# Nanobody substitutions against a Pedobacter cold shock domain protein

The site on this target, a cold shock domain-containing protein from Pedobacter, mixes greasy aliphatic side chains with charged groups and exposed backbone, spread over strands and loops. A binder has to cover the nonpolar patches without leaving polar groups buried and unpaired. All structures and binding effects described here were computed, not measured.

Target: MRTGIILSYNRAARYGFVKDINGQKIRFYNEDPLTFFQRLDVVRFRIAFIGSCLRAVNVIHVIDKHGKTISMRTMIN

Starting nanobody: QVQLQESGGGLVQAGGSLRLSCAASGSISSLNPMGWYRQAPGKQREFVAISFAAITEYAGSVKGRFTISRDNAKNTVYLQMNSLEPEDTAVYYCNVLKDLRFYWGQGTQVTVSA

Predicted starting complex, target first:
Amino acid sequence: MRTGIILSYNRAARYGFVKDINGQKIRFYNEDPLTFFQRLDVVRFRIAFIGSCLRAVNVIHVIDKHGKTISMRTMIN
Amino acid sequence: QVQLQESGGGLVQAGGSLRLSCAASGSISSLNPMGWYRQAPGKQREFVAISFAAITEYAGSVKGRFTISRDNAKNTVYLQMNSLEPEDTAVYYCNVLKDLRFYWGQGTQVTVSA
């Protein structure tokens, strides 16, 4: 599993881009109909080839001990 | 436990520059995201910049004017702020994410006069 952040997410198309800790920008499709992503959400994911294209798959939020998603966008202690 | 100390704030005229520093105590590596945020009077704290391994990202309002950098040997993150505008006036905070918790500094005041 890799760690990264959400760069962008299109709610209607349900796809976006992640940036991993190596600075690589990787496309993903949101596999969970109950989840939305926002820029700077901290995520974990795997890499896969789908066709000839590199994709981020199984993209999930990193969750704190209280069950809240972790994001670098806006912080409340 | 992590403690953070911001420094480098002050009063500057529009068009000027400042460099903020944030030194972290404790066990931190490049794999712990560190960020800069700001809060102007009467507004909510907003994101400015993040450094996380090879990842750097900026708020749109500061992109091209502000540069985040990091010295991992010193556990310190910097914010170089150029072409400052009165709208950049705020208390600037740094944070770090460690063990799924955010640690915050106390803030440093930046005031940009017209």

Numbering is sequential along each chain, not an antibody scheme. Every substitution was in the binder, and each step was compared with the baseline, the best design up to that point.

At the start, the binder's CDR2 lay across target I5, K19 and I21, while binder E57 formed salt bridges with target K19 and R39. Binder P33, Y37, I50 and F102 surrounded target M72, and CDR3 covered target I70.

## Step 1: S30L+I50V+A53G+A54L

The S30L+I50V+A53G+A54L variant was predicted to gain affinity and became the baseline. In CDR2, L54 kept the alanine's backbone hydrogen bond to target I21 and its contact with target N22. V50 touched target I5 as well as M72, while G53 only grazed target I21. Position 30 in CDR1 had no lasting contact before or after. Leucine's larger surface or glycine's backbone freedom may have helped, but neither was tested alone.

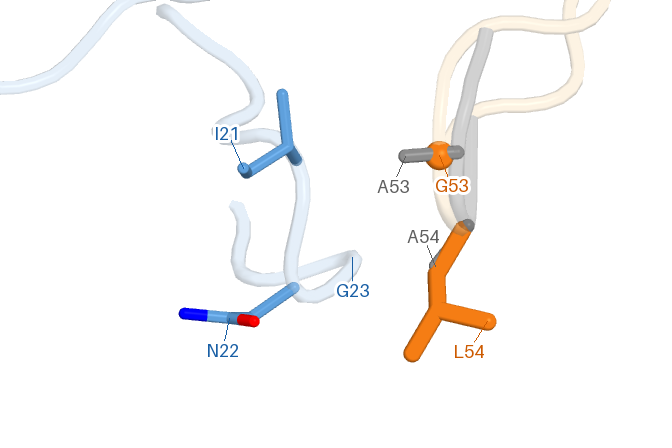
A54L and A53G beside target I21, N22 and G23, with old side chains in gray, new ones in orange and target residues in blue. Throughout, dashed lines are the polar contacts of just the one model drawn; the text counts only contacts that most of the models share.

## Step 2: G35A+L54V+Y58F+L100M

G35A+L54V+Y58F+L100M probably impaired binding severely, and was discarded. The model could not place the binder reliably. Previously, binder G35 had grazed target M72, L54 and Y58 had bonded through their backbones to target I21 and R39, and L100 had rested on target I70. These are modest chemical changes, and the old contacts did not single out a cause.

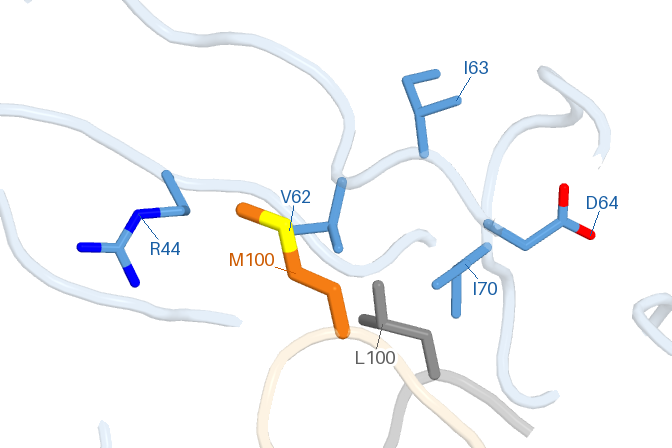
L100M with target R44, V62, I63, D64 and I70.

## Step 3: L30R+L31G+V50I+I55V

The predicted effect of L30R+L31G+V50I+I55V was to improve binding, and all four were carried forward. Binder R30 now lay against target I21, which arginine's long aliphatic stem can cover while its charge stays in water. Position 31 still only brushed that residue. Restored I50 touched target L40 and M72, whereas the smaller V55 kept target K19 but gave up I5, D20 and I21.

Elsewhere, binder E57, L97 and W104 picked up target L40, V42 and M75, respectively. This spread suggested a slight reseating of the whole binder.

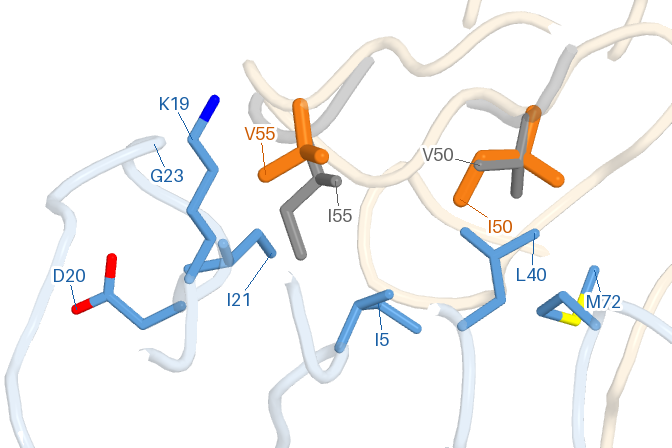
I55V and V50I among target I5, K19, D20, I21, G23, L40 and M72.

## Step 4: P33K+F102I

Taken together, P33K+F102I appeared in the model to disfavor binding strongly, and the baseline stood. No dependable complex emerged. Binder P33 and F102 had both pressed on target M72, with F102 also covering target I70. Lysine may have brought an unpaired charge into this oily cluster, while isoleucine offered less reach than the aromatic ring.

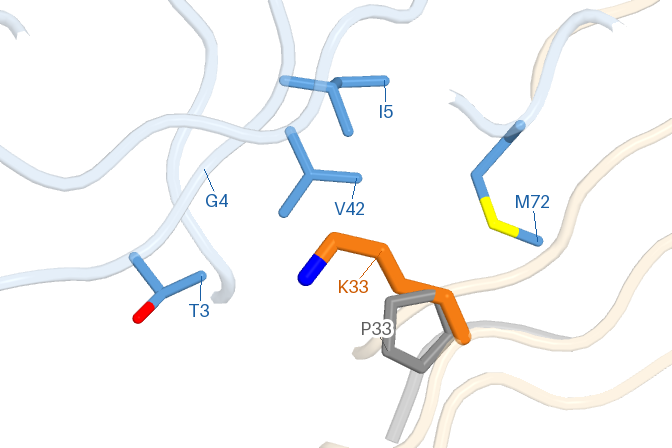
P33K near target T3, G4, I5, V42 and M72.

## Step 5: F52Y+R101L

Modeling suggested that, upon F52Y+R101L, the binder gained affinity, so this became the baseline. Binder Y52 kept the phenylalanine's contacts with target T3, I5 and I21 and added a hydrogen bond to the T3 backbone, though it lost target G4 and D20. Binder L97 also let go of target V42.

Tyrosine suits a spot where a nonpolar patch borders exposed backbone, since it offers both a ring and a hydroxyl. Position 101 in CDR3 had no persistent contact in either form, but an indirect contribution could not be excluded.

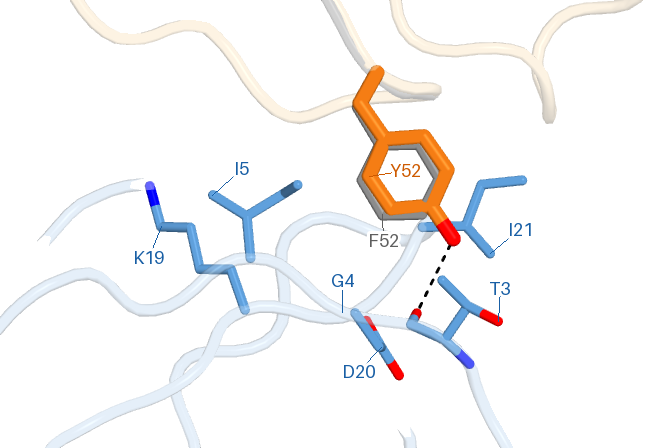
F52Y against target T3, G4, I5, K19, D20 and I21.

## Step 6: Y58L+L97N

Y58L+L97N was likely a major setback for predicted binding and was dropped. The binder's placement became uncertain. Its L97 had covered target I70, a surface poorly matched to asparagine's polar amide. Binder Y58 had bonded to target R39 through its backbone, which leucine could also do, so any cost there was presumably indirect.

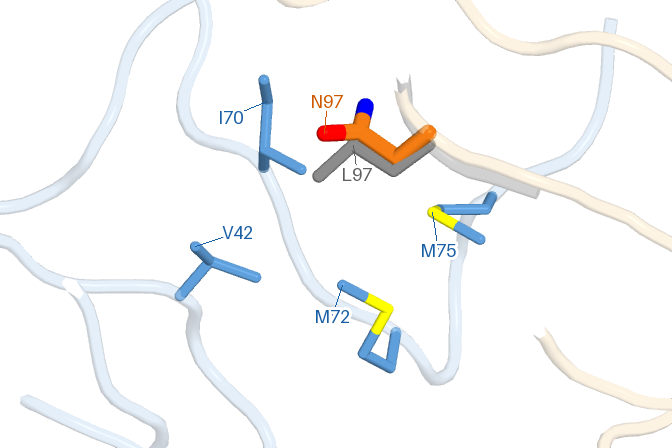
L97N near target V42, I70, M72 and M75.

## Step 7: G31L+M34I+G53E+Y58K

The G31L+M34I+G53E+Y58K variant was expected to lose much of its affinity and was set aside. It gave no trustworthy complex. Binder G31 and G53 had skimmed target I21, and binder M34 had skimmed target M72. Side chains in place of the glycines may have crowded the loops, and K58 would have put a positive charge near target R39.

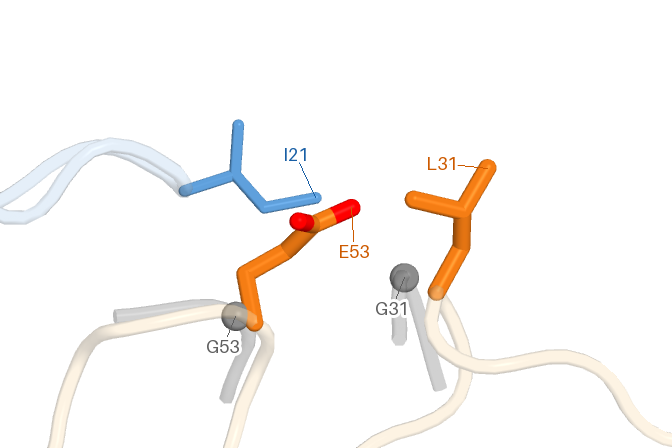
G31L and G53E beside target I21, with the variant laid onto the earlier design's pose.

## Step 8: G31L+G53A

G31L+G53A probably weakened binding greatly and was not kept. The model found no reliable arrangement once both glycines near target I21 were gone. Yet L31 and A53 had coexisted in the starting design. Any need for glycine therefore seemed to depend on the other substitutions acquired since, perhaps through altered loop packing.

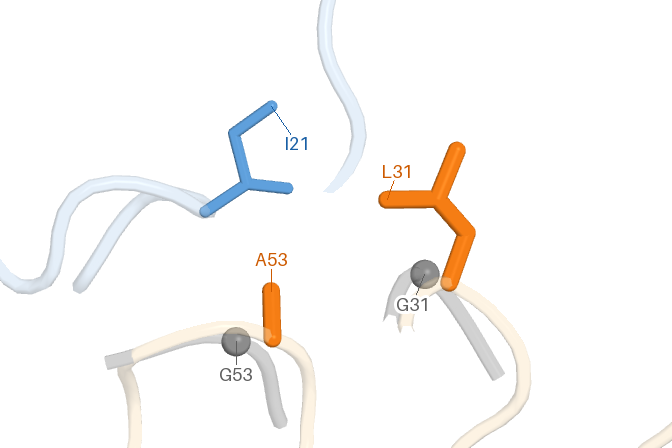
G31L and G53A next to target I21.

## Step 9: G31S+L54F+L100Q+F102L

What G31S+L54F+L100Q+F102L did to predicted binding was reduce it sharply, leaving the baseline unchanged. The complex could not be modeled with confidence. Binder G31 and L54 had been beside target I21, while L100 and F102 had covered target I70. A polar glutamine and a smaller leucine plausibly weakened that cover, though the other two substitutions may have contributed.

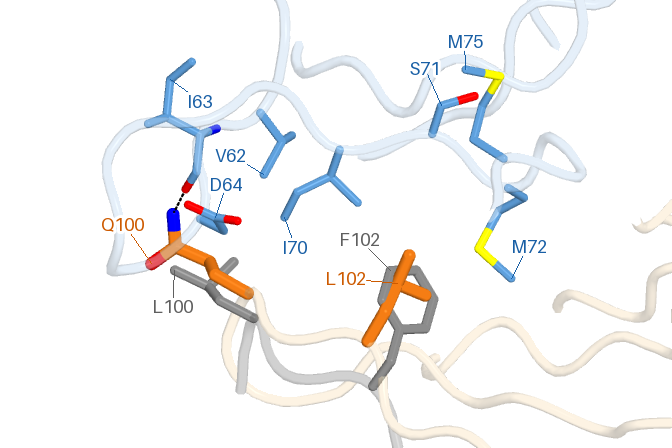
L100Q and F102L with target V62, I63, D64, I70, S71, M72 and M75.

## Step 10: P33I+L54Y

As a pair, P33I+L54Y appeared to be binding-neutral in the model and was not adopted. Binder I33 extended beyond target M72 to I5 and V42, and binder W104 gained a hydrogen bond to target N77. Y54 kept the backbone bond to target I21 and the contact with target N22, as expected of an interaction that needs no particular side chain. The added contacts brought no net predicted benefit.

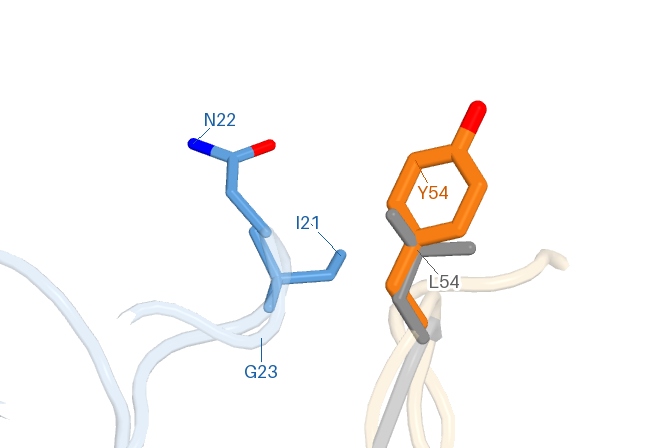
L54Y beside target I21, N22 and G23.

## Step 11: P33V+E57S

Modeling suggested that, with P33V+E57S, the binder lost affinity, so the baseline remained. Binder V33 still touched target M72. S57 replaced the glutamate's salt bridge to target R39 with a hydrogen bond and no longer reached target L7 or L40. Losing both charge pairing and side-chain length was the likelier explanation, although E57S was not isolated.

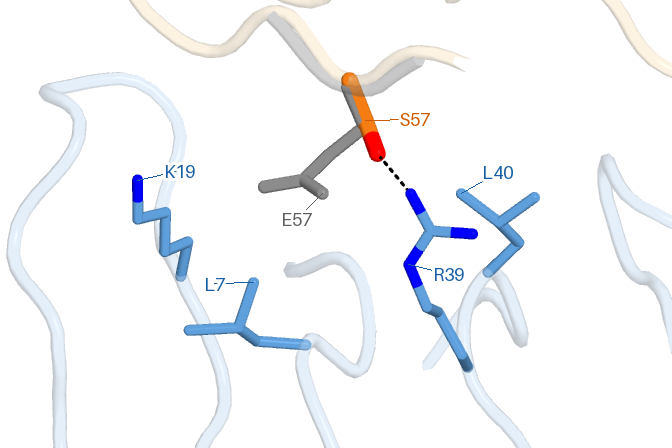
E57S with target L7, K19, R39 and L40.

## Step 12: Y58W+N95D

Y58W+N95D was likely a large step backward in computed binding and was rejected. Binder W58 retained the backbone bond to target R39. In CDR3, N95 had grazed target M72, and D95 grazed both M72 and M75. Binder Y37, Y93 and F102 even gained contacts with target T74, M75 and I76, respectively. The contacts did not explain the loss, though a carboxylate beside methionines could be costly to strip of water.

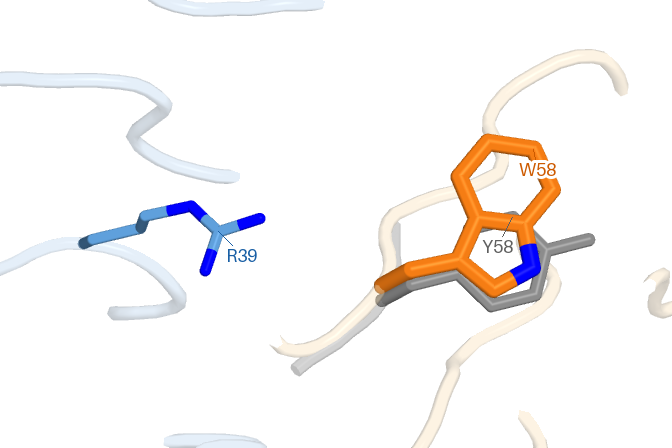
Y58W next to target R39.

## Step 13: R30S+P33G+L54G+L101T

The R30S+P33G+L54G+L101T variant was predicted to lose affinity heavily and went no further. No credible binding geometry was found. Binder R30, P33 and L54 had touched target I21, M72 and N22, respectively, while L101 had no stable partner. The smaller replacements removed packing surface, and the two glycines may have loosened CDR1 and CDR2.

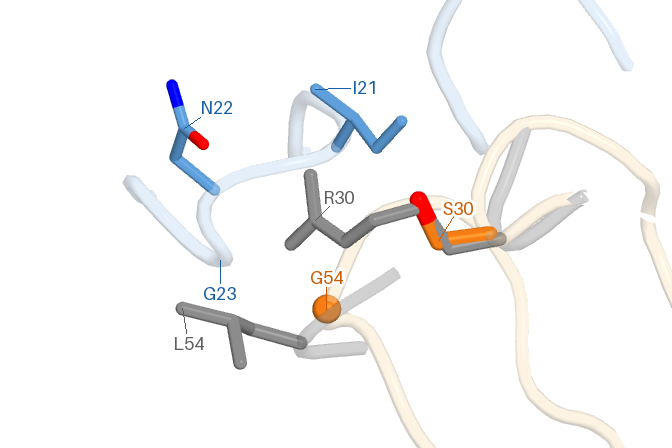
L54G and R30S near target I21, N22 and G23, with the variant laid onto the earlier design's pose.

## Step 14: G31N+Y52W+G53K+Y58G

G31N+Y52W+G53K+Y58G probably harmed binding badly and was not retained. The model left the binder's position unresolved. Tryptophan lacked the hydroxyl that binder Y52 could offer the target T3 backbone, and both glycines near target I21 gained bulk. G58 may also have loosened the backbone that had bonded to target R39.

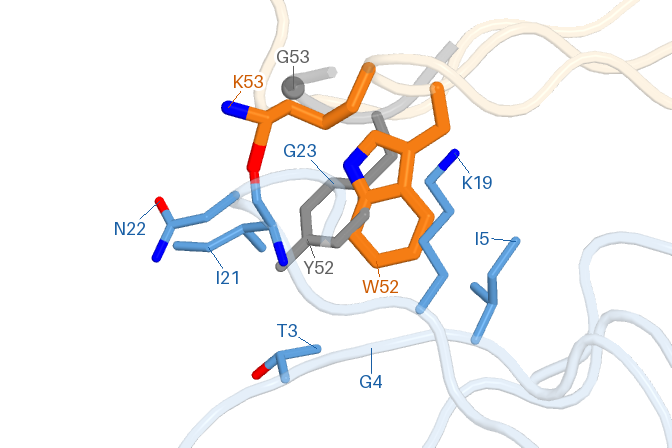
Y52W and G53K among target T3, G4, I5, K19, I21, N22 and G23.

## Step 15: R30Y+Y52K+L54Y+E57V

The computed effect of R30Y+Y52K+L54Y+E57V was to reduce binding steeply, and the baseline held. No convincing complex formed. Binder K52 exchanged the ring on target I5 and I21 for a flexible, charged chain, and V57 could not form a salt bridge with target R39. These seemed likelier causes than Y54, tolerated in step 10. The effect of replacing binder R30 beside target I21 was unclear.

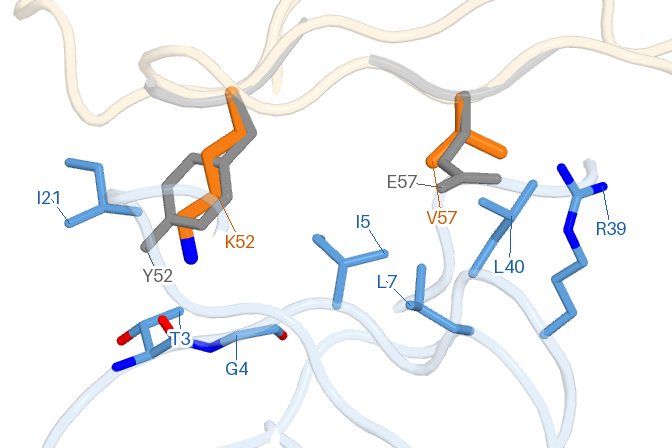
Y52K and E57V with target T3, G4, I5, L7, I21, R39 and L40, the variant laid onto the earlier design's pose.

## Step 16: P33V+G53Y+E57G+Y58E

In combination, P33V+G53Y+E57G+Y58E appeared to disfavor modeled binding strongly and was discarded. The binder could not be positioned with any certainty. Its V33 had still reached target M72 in step 11, so suspicion fell on CDR2. Y53 added a large ring near target I21, and G57 removed the partner of target R39, a loss that the neighboring E58 apparently did not make up.

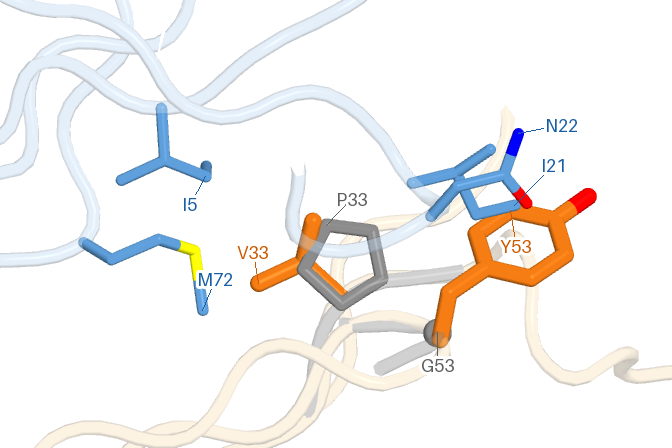
G53Y and P33V near target I5, I21, N22 and M72, with the variant laid onto the earlier design's pose.

## Step 17: Y58W+N95M+L100V+F102L

Modeling suggested that, upon Y58W+N95M+L100V+F102L, the binder lost a great deal of affinity, and the variant was not kept. Binder W58 preserved the backbone bond to target R39, M95 settled against target M72, V100 touched target D64 as well as I70, and L97 regained target V42. However, binder L102 lost target I70 and only brushed M72. Binder P33, I50 and E57 also lost target M72, L40 and L7, respectively.

Removing the ring at 102 may have unsettled the nonpolar cluster. W58, shared with step 12, remained another suspect.

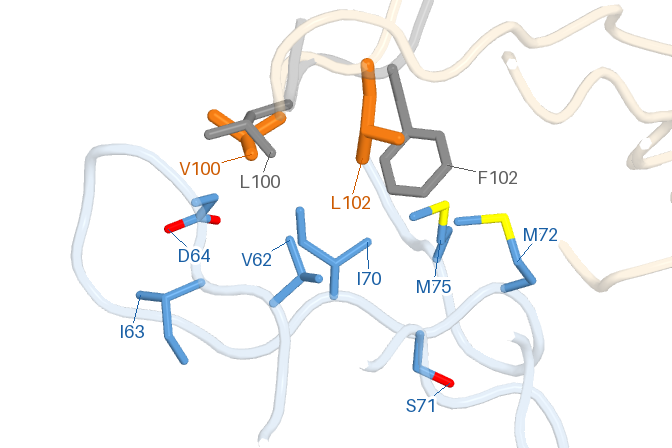
L100V and F102L with target V62, I63, D64, I70, S71, M72 and M75.

## The resulting design

The best design overall came from step 5 and carried S30R+L31G+F52Y+A53G+A54L+I55V+R101L relative to the start. It was predicted to bind far better than the starting nanobody, with a confidently modeled interface.

Final nanobody: QVQLQESGGGLVQAGGSLRLSCAASGSISRGNPMGWYRQAPGKQREFVAISYGLVTEYAGSVKGRFTISRDNAKNTVYLQMNSLEPEDTAVYYCNVLKDLLFYWGQGTQVTVSA

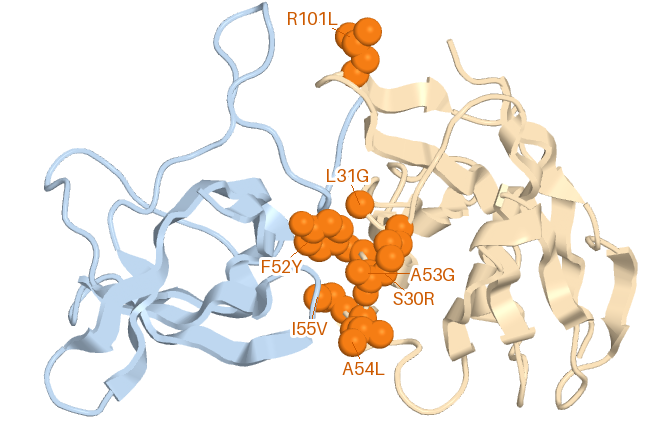
The whole final complex, with the target in pale blue, the binder in pale orange and side chains that differ from the start as orange spheres.

## What this target wants from a binder

The predictions favored nonpolar cover for target I70, M72 and M75, supplied by binder P33, Y37, I50, L97, L100, F102 and W104. Binder Y37 also hydrogen-bonded to the M72 backbone, and binder F47 and I50 covered target L40. Isoleucine was tolerated at binder position 33, but every variant lacking the ring at 102 fared much worse.

Along CDR2, they favored tyrosine at 52 to cover target I5 and I21 while bonding to the T3 backbone, and glutamate at 57 to pair with target R39. Binder positions 54 and 58 hydrogen-bonded through their backbones. Leucine or tyrosine fitted at 54, whereas every variant that replaced Y58 did poorly, for reasons the contacts left open. Near target I21, the preferred binder had arginine at 30 and glycines at 31 and 53.

The predictions argued against charged or strongly polar substitutions in the nonpolar cluster, shortening binder E57, and filling in the two glycines in this background. Extra contacts alone did not ensure better predicted binding. Because substitutions always came in groups, each single-position preference remained an inference.